# Designing a minibinder for an NTF2 family protein

The target is a nuclear transport factor 2 (NTF2) family protein from Bacteroidota, possibly one domain of a longer chain. Its site spans a helical stretch, several strands and neighboring loops.

Target sequence: MKQLVFILSLLLSLSLHSQTENDKKEIKSIIKTIAEGWKERDVAKTTKHYDDKVDWTNAFGDRMQSKADLKTLLTEIYSLDFVMKGKSESQYKDINFLTPEIAIVRSKTVVKGQEWGDGTAMKDRHNHHLMVFQKKDKEWKVISHLISQAWIKK

The starting design is a helical minibinder of 89 residues: MTPRELARRLAREFYEEAREVLRRAGGRLTEEVLRKAREIMRRKLEEYDASGIDDEEEYFNFVFDMALAAYRLGLLEAMKEFEKEYRSR

Backbone model:
């Protein structure tokens, strides 16, 4: 009896660990896809894994409350070279599961190498991200995303 | 008035004034329309500069609002030609 319970508990623990690692891998893949969409200025790619009713807020205070509205705004933003030029570098991604189906992600990106119109360098833009992921029908979706920008305090 | 409120006001004024220029031209992006839109944009940049605000982050937000306004009117090309007017703060 005790040996069987121990073996079953060990097998359950290994299974739960494998599921959690697969979920982390999928969430990281989605974050990478979003970053690639930005780099490529590909609105469809950027928004592929956003929920239809995503609550999204950029660093400038624009708030979108649907994927459709987000697509419209991103189409506009992707036309702005002074925003899109430069290189975005990931600094960290912290994934925390609140439940097996809800994850909170805190991440940071830094945009470097942007210029003002007179050719002078812009300061690095430090973007802090709060993302909420929900697993719906076995697929992870971003249901909320808030971006905060800092130029002086990193 | 906060820097953010000023930025939004100036971008709204650019939008409305440039929209009227475009409307009077029948929606056509003629050289005259583009010239007038650039002049309106330059005036709004000068008004922002005259406010004494020198925070670079606030200026970026202002330029962002101006660029979106130009895009929404189909005037982004005029805005891109004026990118050299966006100066370091």
């Amino acid at each position: 009896m005790k040996q069987l319970v121990f073996i079953l508990s060990l097998l359950l623990s290994l299974s739960l660990h494998s599921q959690t690692e697969n979920d982390k891998k999928e969430i990281k893949s989605i974050i990478k896809t979003i970053a690639e969409g930005w780099k490529e200025r590909d609105v469809a790619k950027t928004t592929k894994h956003y929920d239809d009713k995503v609550d999204w807020t950029n660093a400038f205070g624009d708030r979108m409350q649907s994927k459709a509205d987000l697509k419209t705004l991103l189409t506009e933003i992707y036309s702005l070279d002074f925003v899109m030029k430069g290189k975005s570098e990931s600094q960290y991604k912290d994934i925390n599961f609140l439940t097996p189906e809800i994850a909170i992600v805190r991440s940071k990106t830094v945009v470097k190498g942007q210029e003002w119109g007179d050719g002078t360098a812009m300061k690095d833009r430090h973007n802090h991200h709060l993302m909420v992921f929900q697993k719906k029908d076995k697929e992870w979706k971003v249901i909320s995303h808030l971006i905060s920008q800092a130029w002086i305090k990193k | 008035m906060t820097p953010r409120e000023l930025a939004r006001r100036l971008a709204r004024e650019f939008y409305e004034e440039a929209r009227e220029v475009l409307r009077r031209a029948g929606g056509r992006l003629t050289e005259e329309v583009l010239r007038k839109a650039r002049e309106i944009m330059r005036r709004k940049l000068e008004e922002y500069d005259a406010s004494g605000i020198d925070d670079e982050e606030e200026y970026f937000n202002f330029v962002f609002d101006m660029a979106l306004a130009a895009y929404r009117l189909g005037l982004l090309e005029a805005m891109k030609e004026f990118e050299k007017e966006y100066r370091s703060r």

All structures and binding effects described here come from calculation, not experiment. Each round mutates the current lead, meaning the best binder so far, and is judged against it.

## Helix 3 and its neighbors

What happens when the starting design receives Phe62→Leu in helix 3 and Glu83→Leu in helix 4?

The pair is predicted to impair binding severely, and no reliable complex emerges. Binder Phe62 has no consistent contact with the target, while Glu83 sits near the similarly charged target Asp81. Removing that repulsion seems harmless, so the contacts do not explain the result. Phe62 might support the binder's own fold, but that is an inference.

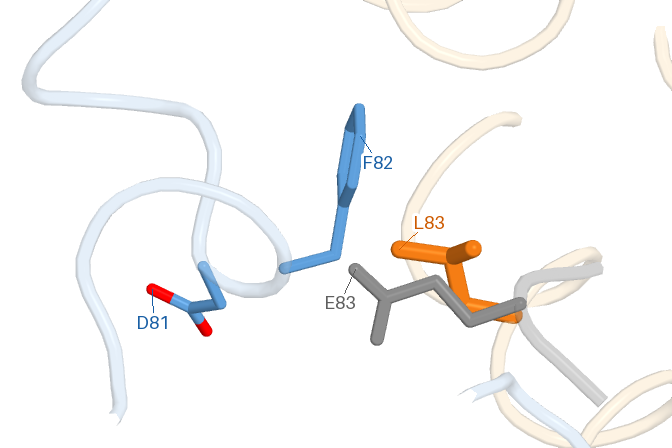
Glu83→Leu, overlaid on the earlier pose near target Asp81 and Phe82, with the old side chain gray, the new one orange and target residues blue. Throughout, dashed lines are the polar contacts of just the one model drawn; only those that persist from model to model count as bonds in the text.

How does the binder fare with Leu45→Phe in helix 2 and Phe60→Lys in helix 3?

It underperforms in silico by a wide margin and cannot be placed with confidence. Binder Leu45 lies outside the interface, but binder Phe60 nestles among target Phe60, Phe82, Trp116, Met122, Arg125 and Trp151. Lysine would bring a positive charge into this largely nonpolar pocket, close to an arginine. That is a plausible cause, although Leu45→Phe may contribute.

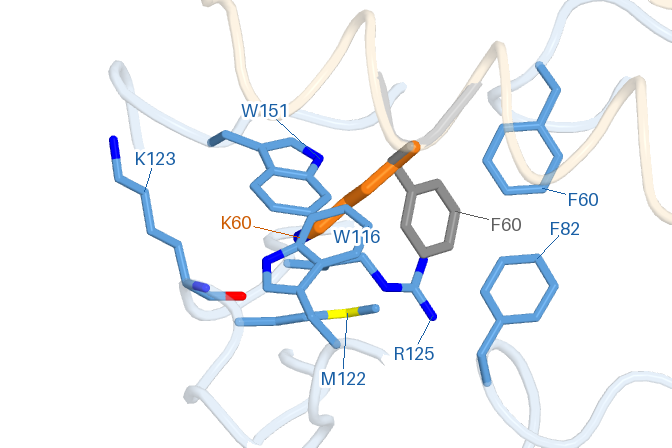
Phe60→Lys, overlaid on the earlier pose among target Phe60, Phe82, Trp116, Met122, Arg125 and Trp151.

What about Glu57→Leu and Phe60→Met, both in helix 3?

The calculation strongly disfavors them and again finds no dependable pose. Binder Glu57 originally rests against target Trp151, beside the pocket. Methionine keeps position 60 nonpolar, but it is flexible and lacks a flat ring to lay against aromatic neighbors. Either change could be responsible.

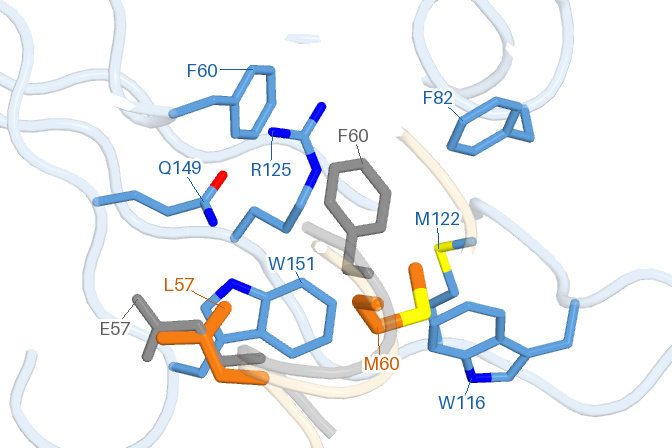
Phe60→Met and Glu57→Leu, overlaid on the earlier pose near target Phe60, Trp116, Gln149 and Trp151.

Staying in helix 3, what follows from Phe60→Ile with Ala67→Glu?

These mutations are predicted to diminish binding sharply, leaving the binder's placement uncertain. Isoleucine is shorter than phenylalanine and branches near the backbone, so it may fill the pocket poorly. Binder Ala67 faces target Leu80 and Phe82, greasy surroundings for a glutamate's charge.

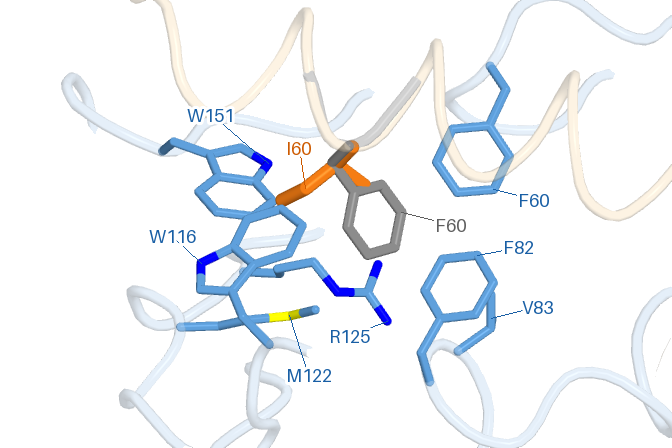
Phe60→Ile, overlaid on the earlier pose among target Phe60, Phe82, Val83, Trp116 and Trp151.

How do Glu56→Arg and Val63→Ala, in the same helix, compare with the current lead?

They underperform badly in silico, with no trustworthy complex. Binder Glu56 forms a salt bridge with target Lys123, hydrogen-bonds to target Trp116 and leans on target Trp151. Arginine would probably turn that attraction to the lysine into repulsion, while alanine at 63 would offer target Phe82 less surface than valine does. The starting design remains the current lead.

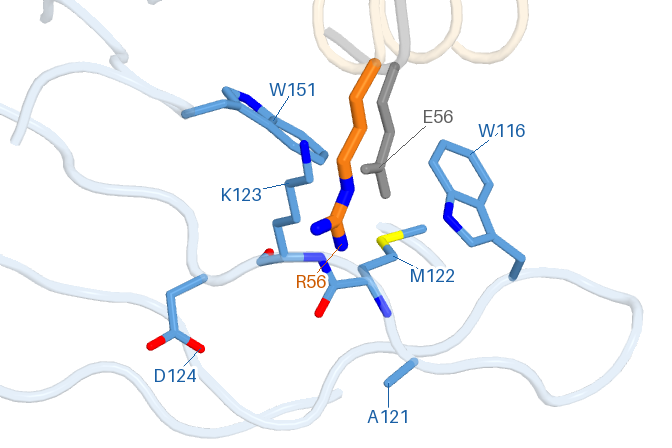
Glu56→Arg, overlaid on the earlier pose near target Trp116, Lys123 and Trp151.

## Target Phe82 and the polar rim

What is the effect of Val63→Met in helix 3 and Met79→Phe in helix 4?

The pair is predicted to boost binding and becomes the current lead. Binder Met63 keeps valine's contact with target Phe82, and Phe79 reaches the same ring, which Met79 did not reliably do. Enclosing this aromatic side chain from both helices may explain the gain, though the credit cannot be divided. Binder Glu83 also comes to touch target Phe82 and hydrogen-bond to the backbone of target Gly117, while binder Tyr86 loses its backbone bond to that glycine.

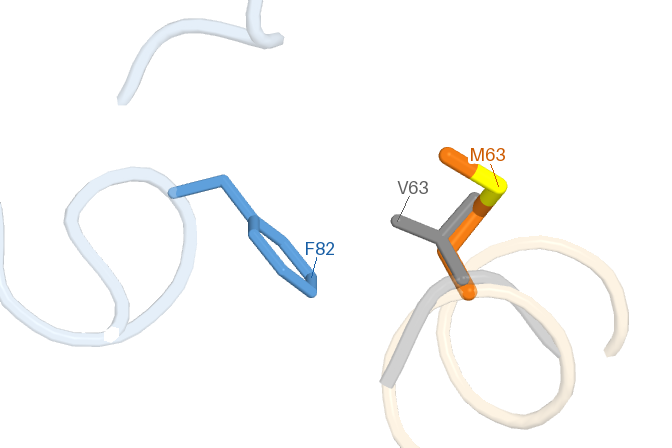
Val63→Met beside target Phe82.

Where do Arg24→Glu in helix 1 and Glu57→Gln in helix 3 leave the design?

Predicted binding is essentially unchanged, and neither mutation is kept. Binder position 24 stays clear of the target. Gln57 retains the contact with target Trp151 and adds a hydrogen bond to the backbone of target Gln149, fitting for an amide that can donate as well as accept. Binder Arg87, however, loses touch with target Asp118.

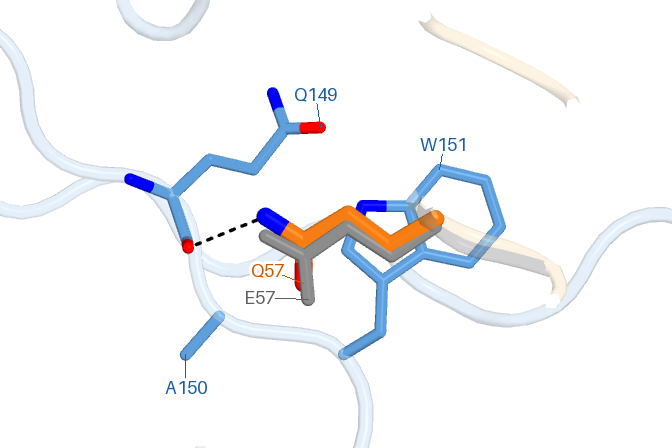
Glu57→Gln near target Gln149, Ala150 and Trp151.

What comes of Arg4→Met and Arg8→Val in helix 1?

The calculation shows no real preference, so the current lead stands. In that design, both arginines hydrogen-bond to the backbone of target Phe60, and Arg8 forms a salt bridge with target Asp62. Binder Met4 only grazes the phenylalanine, and Val8 makes no lasting contact. These polar links seem to add little, perhaps because water competes for them at the rim.

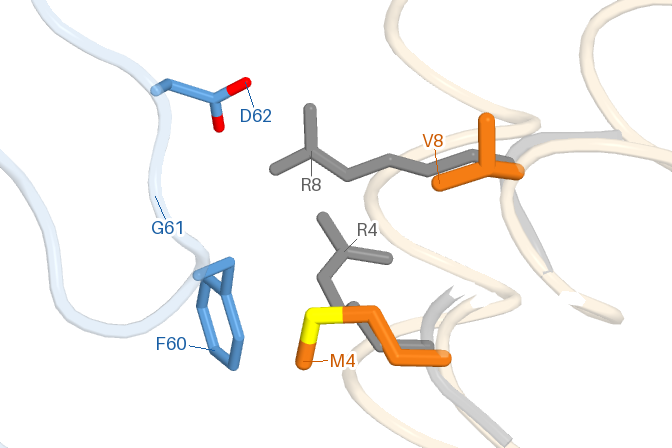
Arg4→Met and Arg8→Val near target Phe60, Gly61 and Asp62.

How does the calculation treat Met63→Leu with Arg72→Glu, both in helix 3?

It disfavors the pair, which is dropped. Binder Leu63 still meets target Phe82 and also reaches target Trp116. At binder position 72, however, a salt bridge with target Glu76 gives way to neighboring negative charges, the likelier source of the penalty. Binder Leu76, Glu83 and Arg87 lose contacts as well.

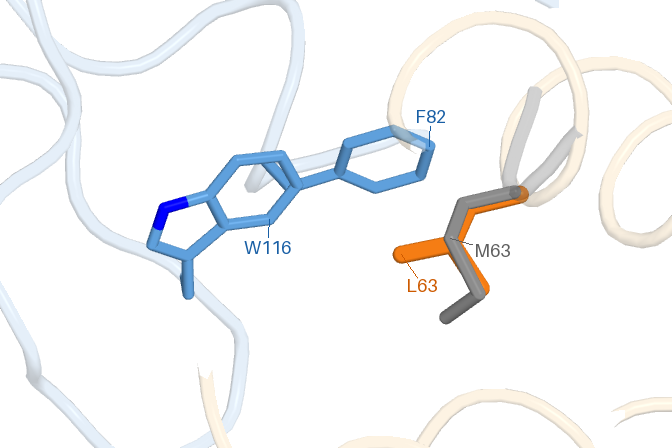
Met63→Leu beside target Phe82 and Trp116.

## Along the face of helix 3

What happens when Glu57→Gln is paired with Ala67→Gly?

This variant outperforms the current lead in silico and replaces it. Binder Gln57 again bonds to the backbone of target Gln149 and rests on target Trp151. Gly67 gives up alanine's contact with target Phe82 and only brushes target Leu80, but binder Leu68 now reaches target Ile77 and Leu80. Removing the methyl group may let the helix settle differently, although binder Leu76 and Glu83 lose interactions. Since Gln57 brought no net gain alongside Glu24, glycine may matter here, but neither mutation is tested alone.

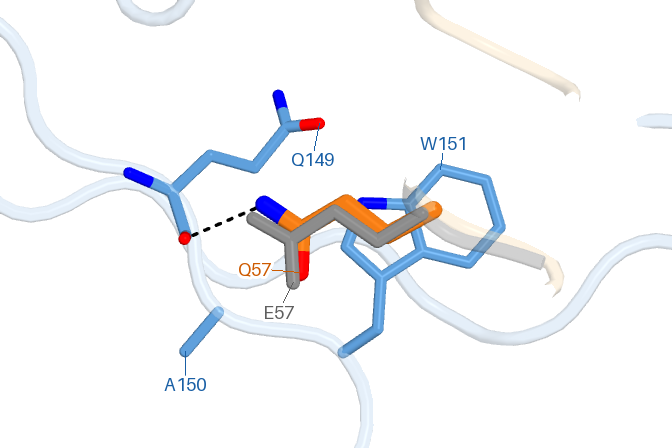
Glu57→Gln beside target Gln149, Ala150 and Trp151.

What do Gly67→Trp and Tyr71→Arg do to this face?

They are predicted to impair binding greatly, and the model yields no convincing arrangement. Binder position 67 lies close to target Leu80, probably leaving too little room for tryptophan. Arginine at 71 might pair with target Glu76, but it removes a ring that lies against that glutamate and target Ser79.

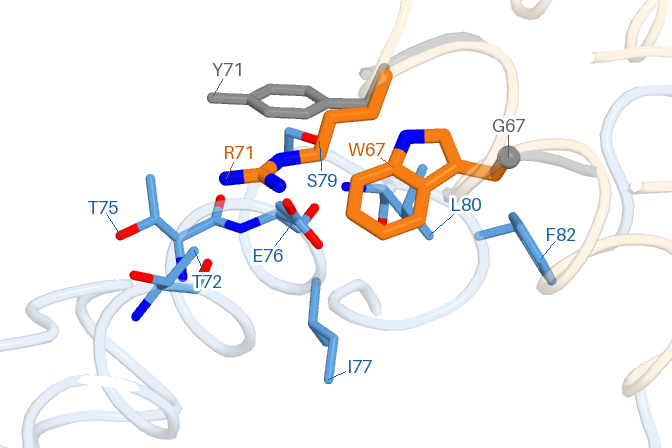
Gly67→Trp and Tyr71→Arg, overlaid on the earlier pose near target Glu76, Ser79, Leu80 and Phe82.

How does the design respond to Phe60→Gln and Phe64→Asp?

The calculation heavily disfavors the variant, which adopts a different pose. Binder Gln60 keeps none of phenylalanine's pocket contacts. Binder Phe64 had covered target Phe60, Ile77, Leu80 and Val83, whereas Asp64 touches only target Phe82. Polar groups are costly to bury against such surfaces, which likely explains the shift. The current lead keeps both rings.

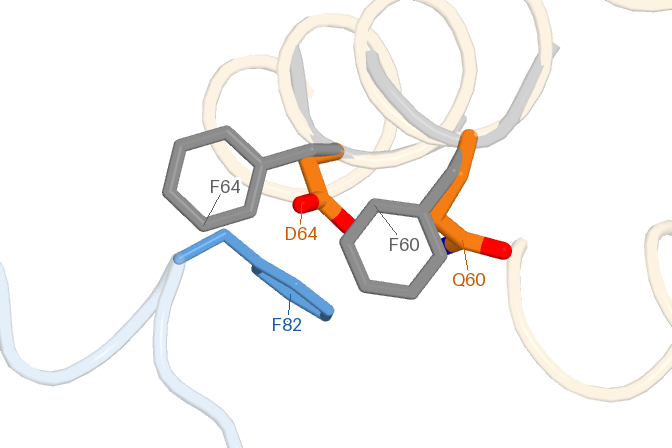
Phe60→Gln and Phe64→Asp with target Phe82, the old binder superimposed on the new pose.

## The target's loops and nearby strands

What results from Asp65→Arg in helix 3 together with Glu83→Leu in helix 4?

The combination is predicted to improve binding, and both mutations are carried forward. Binder Asp65 made no regular contact, but Arg65 forms a salt bridge with target Asp62 and a hydrogen bond to the backbone of target Phe60. Binder position 83 trades its contact with target Gly117 for a nonpolar one with target Phe82. Both changes suit their surroundings, and either may drive the gain.

Elsewhere, binder Leu76 regains target Ser79, while binder Phe64 and Leu68 lose target Val83 and Ile77, respectively. Leu83's fit here casts suspicion on Phe62→Leu in the first round, though the surrounding sequence has since changed.

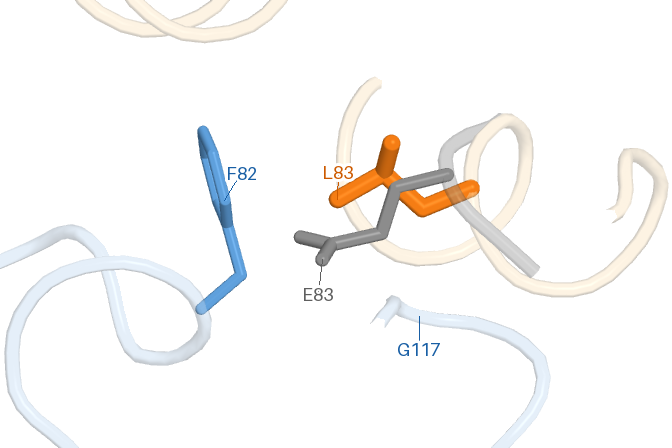
Glu83→Leu near target Phe82 and Gly117.

How do Phe60→Tyr in helix 3 and Ser88→Trp in the binder's tail fare?

They come out about level in silico and are not adopted. Binder Tyr60 preserves most pocket contacts, losing target Val83 but adding a hydrogen bond to target Gln114, so the pocket appears to accept a similar ring. Binder Trp88 still touches target Trp116 but lacks Ser88's hydrogen bonds to target Trp116 and Asp118. Gains and losses may cancel.

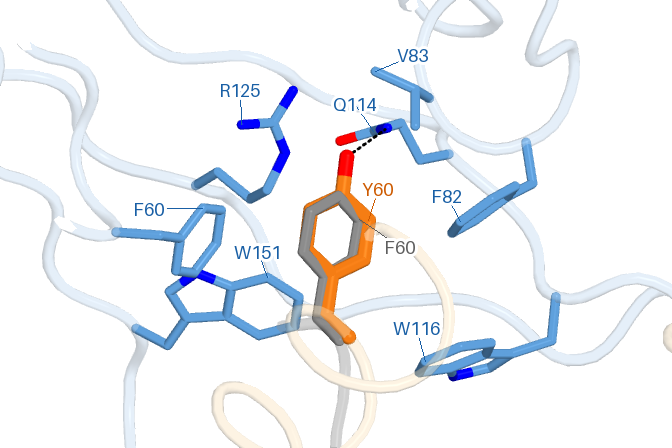
Phe60→Tyr among target Phe60, Phe82, Gln114, Trp116 and Trp151.

What is the outcome of Gln57→Trp with Phe60→Met in helix 3?

The pair is predicted to diminish binding, so the current lead is retained. Binder Trp57 spreads across target Arg125, Gln149 and Trp151 but forfeits glutamine's backbone hydrogen bond. Binder Met60 occupies the pocket without reaching target Trp151, and binder Arg4 and Arg8 lose their bonds to the target backbone. Methionine can thus fit in this setting, though it may be a less complete filler than a ring.

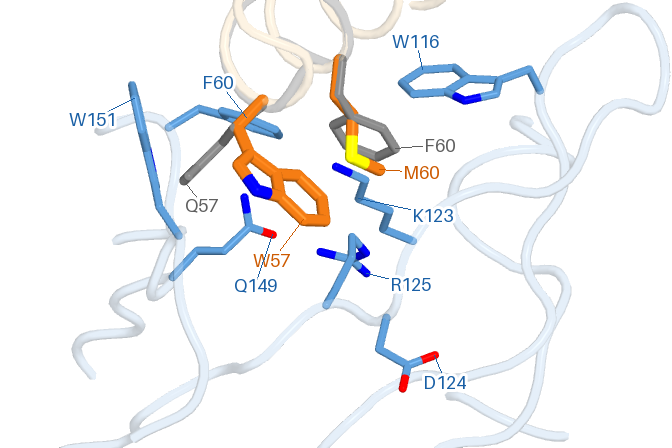
Gln57→Trp and Phe60→Met near target Trp116, Arg125, Gln149 and Trp151.

## The whole interface

The best design overall carries Glu57→Gln, Val63→Met, Asp65→Arg, Ala67→Gly, Met79→Phe and Glu83→Leu. It far outperforms the starting design in silico, and its interface is predicted with confidence.

Final sequence: MTPRELARRLAREFYEEAREVLRRAGGRLTEEVLRKAREIMRRKLEEYDASGIDDEQEYFNFMFRMGLAAYRLGLLEAFKEFLKEYRSR

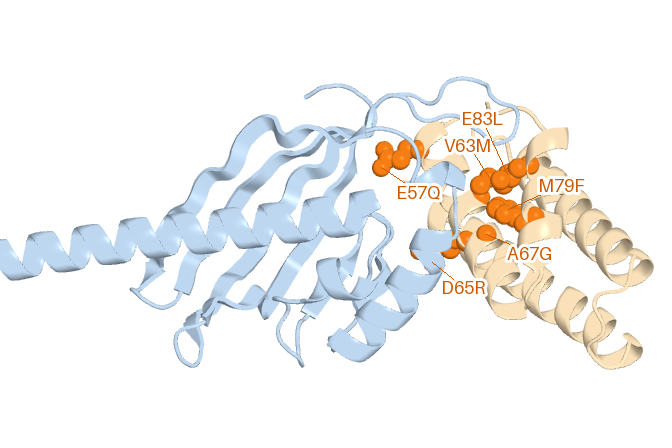
The final complex, with the target pale blue, the binder pale orange and side chains that differ from the start shown as orange spheres.

Every round changes two residues, so preferences at single positions remain inferences. The predictions favor an interface built on binder helix 3, with phenylalanine or tyrosine at 60 in the aromatic pocket and phenylalanine at 64 over target Phe60, Ile77 and Leu80. They favor nonpolar side chains around target Phe82, supplied by binder Met63, Phe79 and Leu83, and a tiny residue at 67, next to Leu68 and the ring of Tyr71.

Around this core, the favored design matches charges: binder Glu56 with target Lys123, Arg65 with target Asp62, and Arg72 with target Glu76. Binder Gln57 adds a backbone hydrogen bond, while Arg4 and Arg8 appear replaceable. The predictions argue against losing the ring at 60, burying charge at 60, 64 or 67, crowding position 67, and reversing the charges at 56 or 72.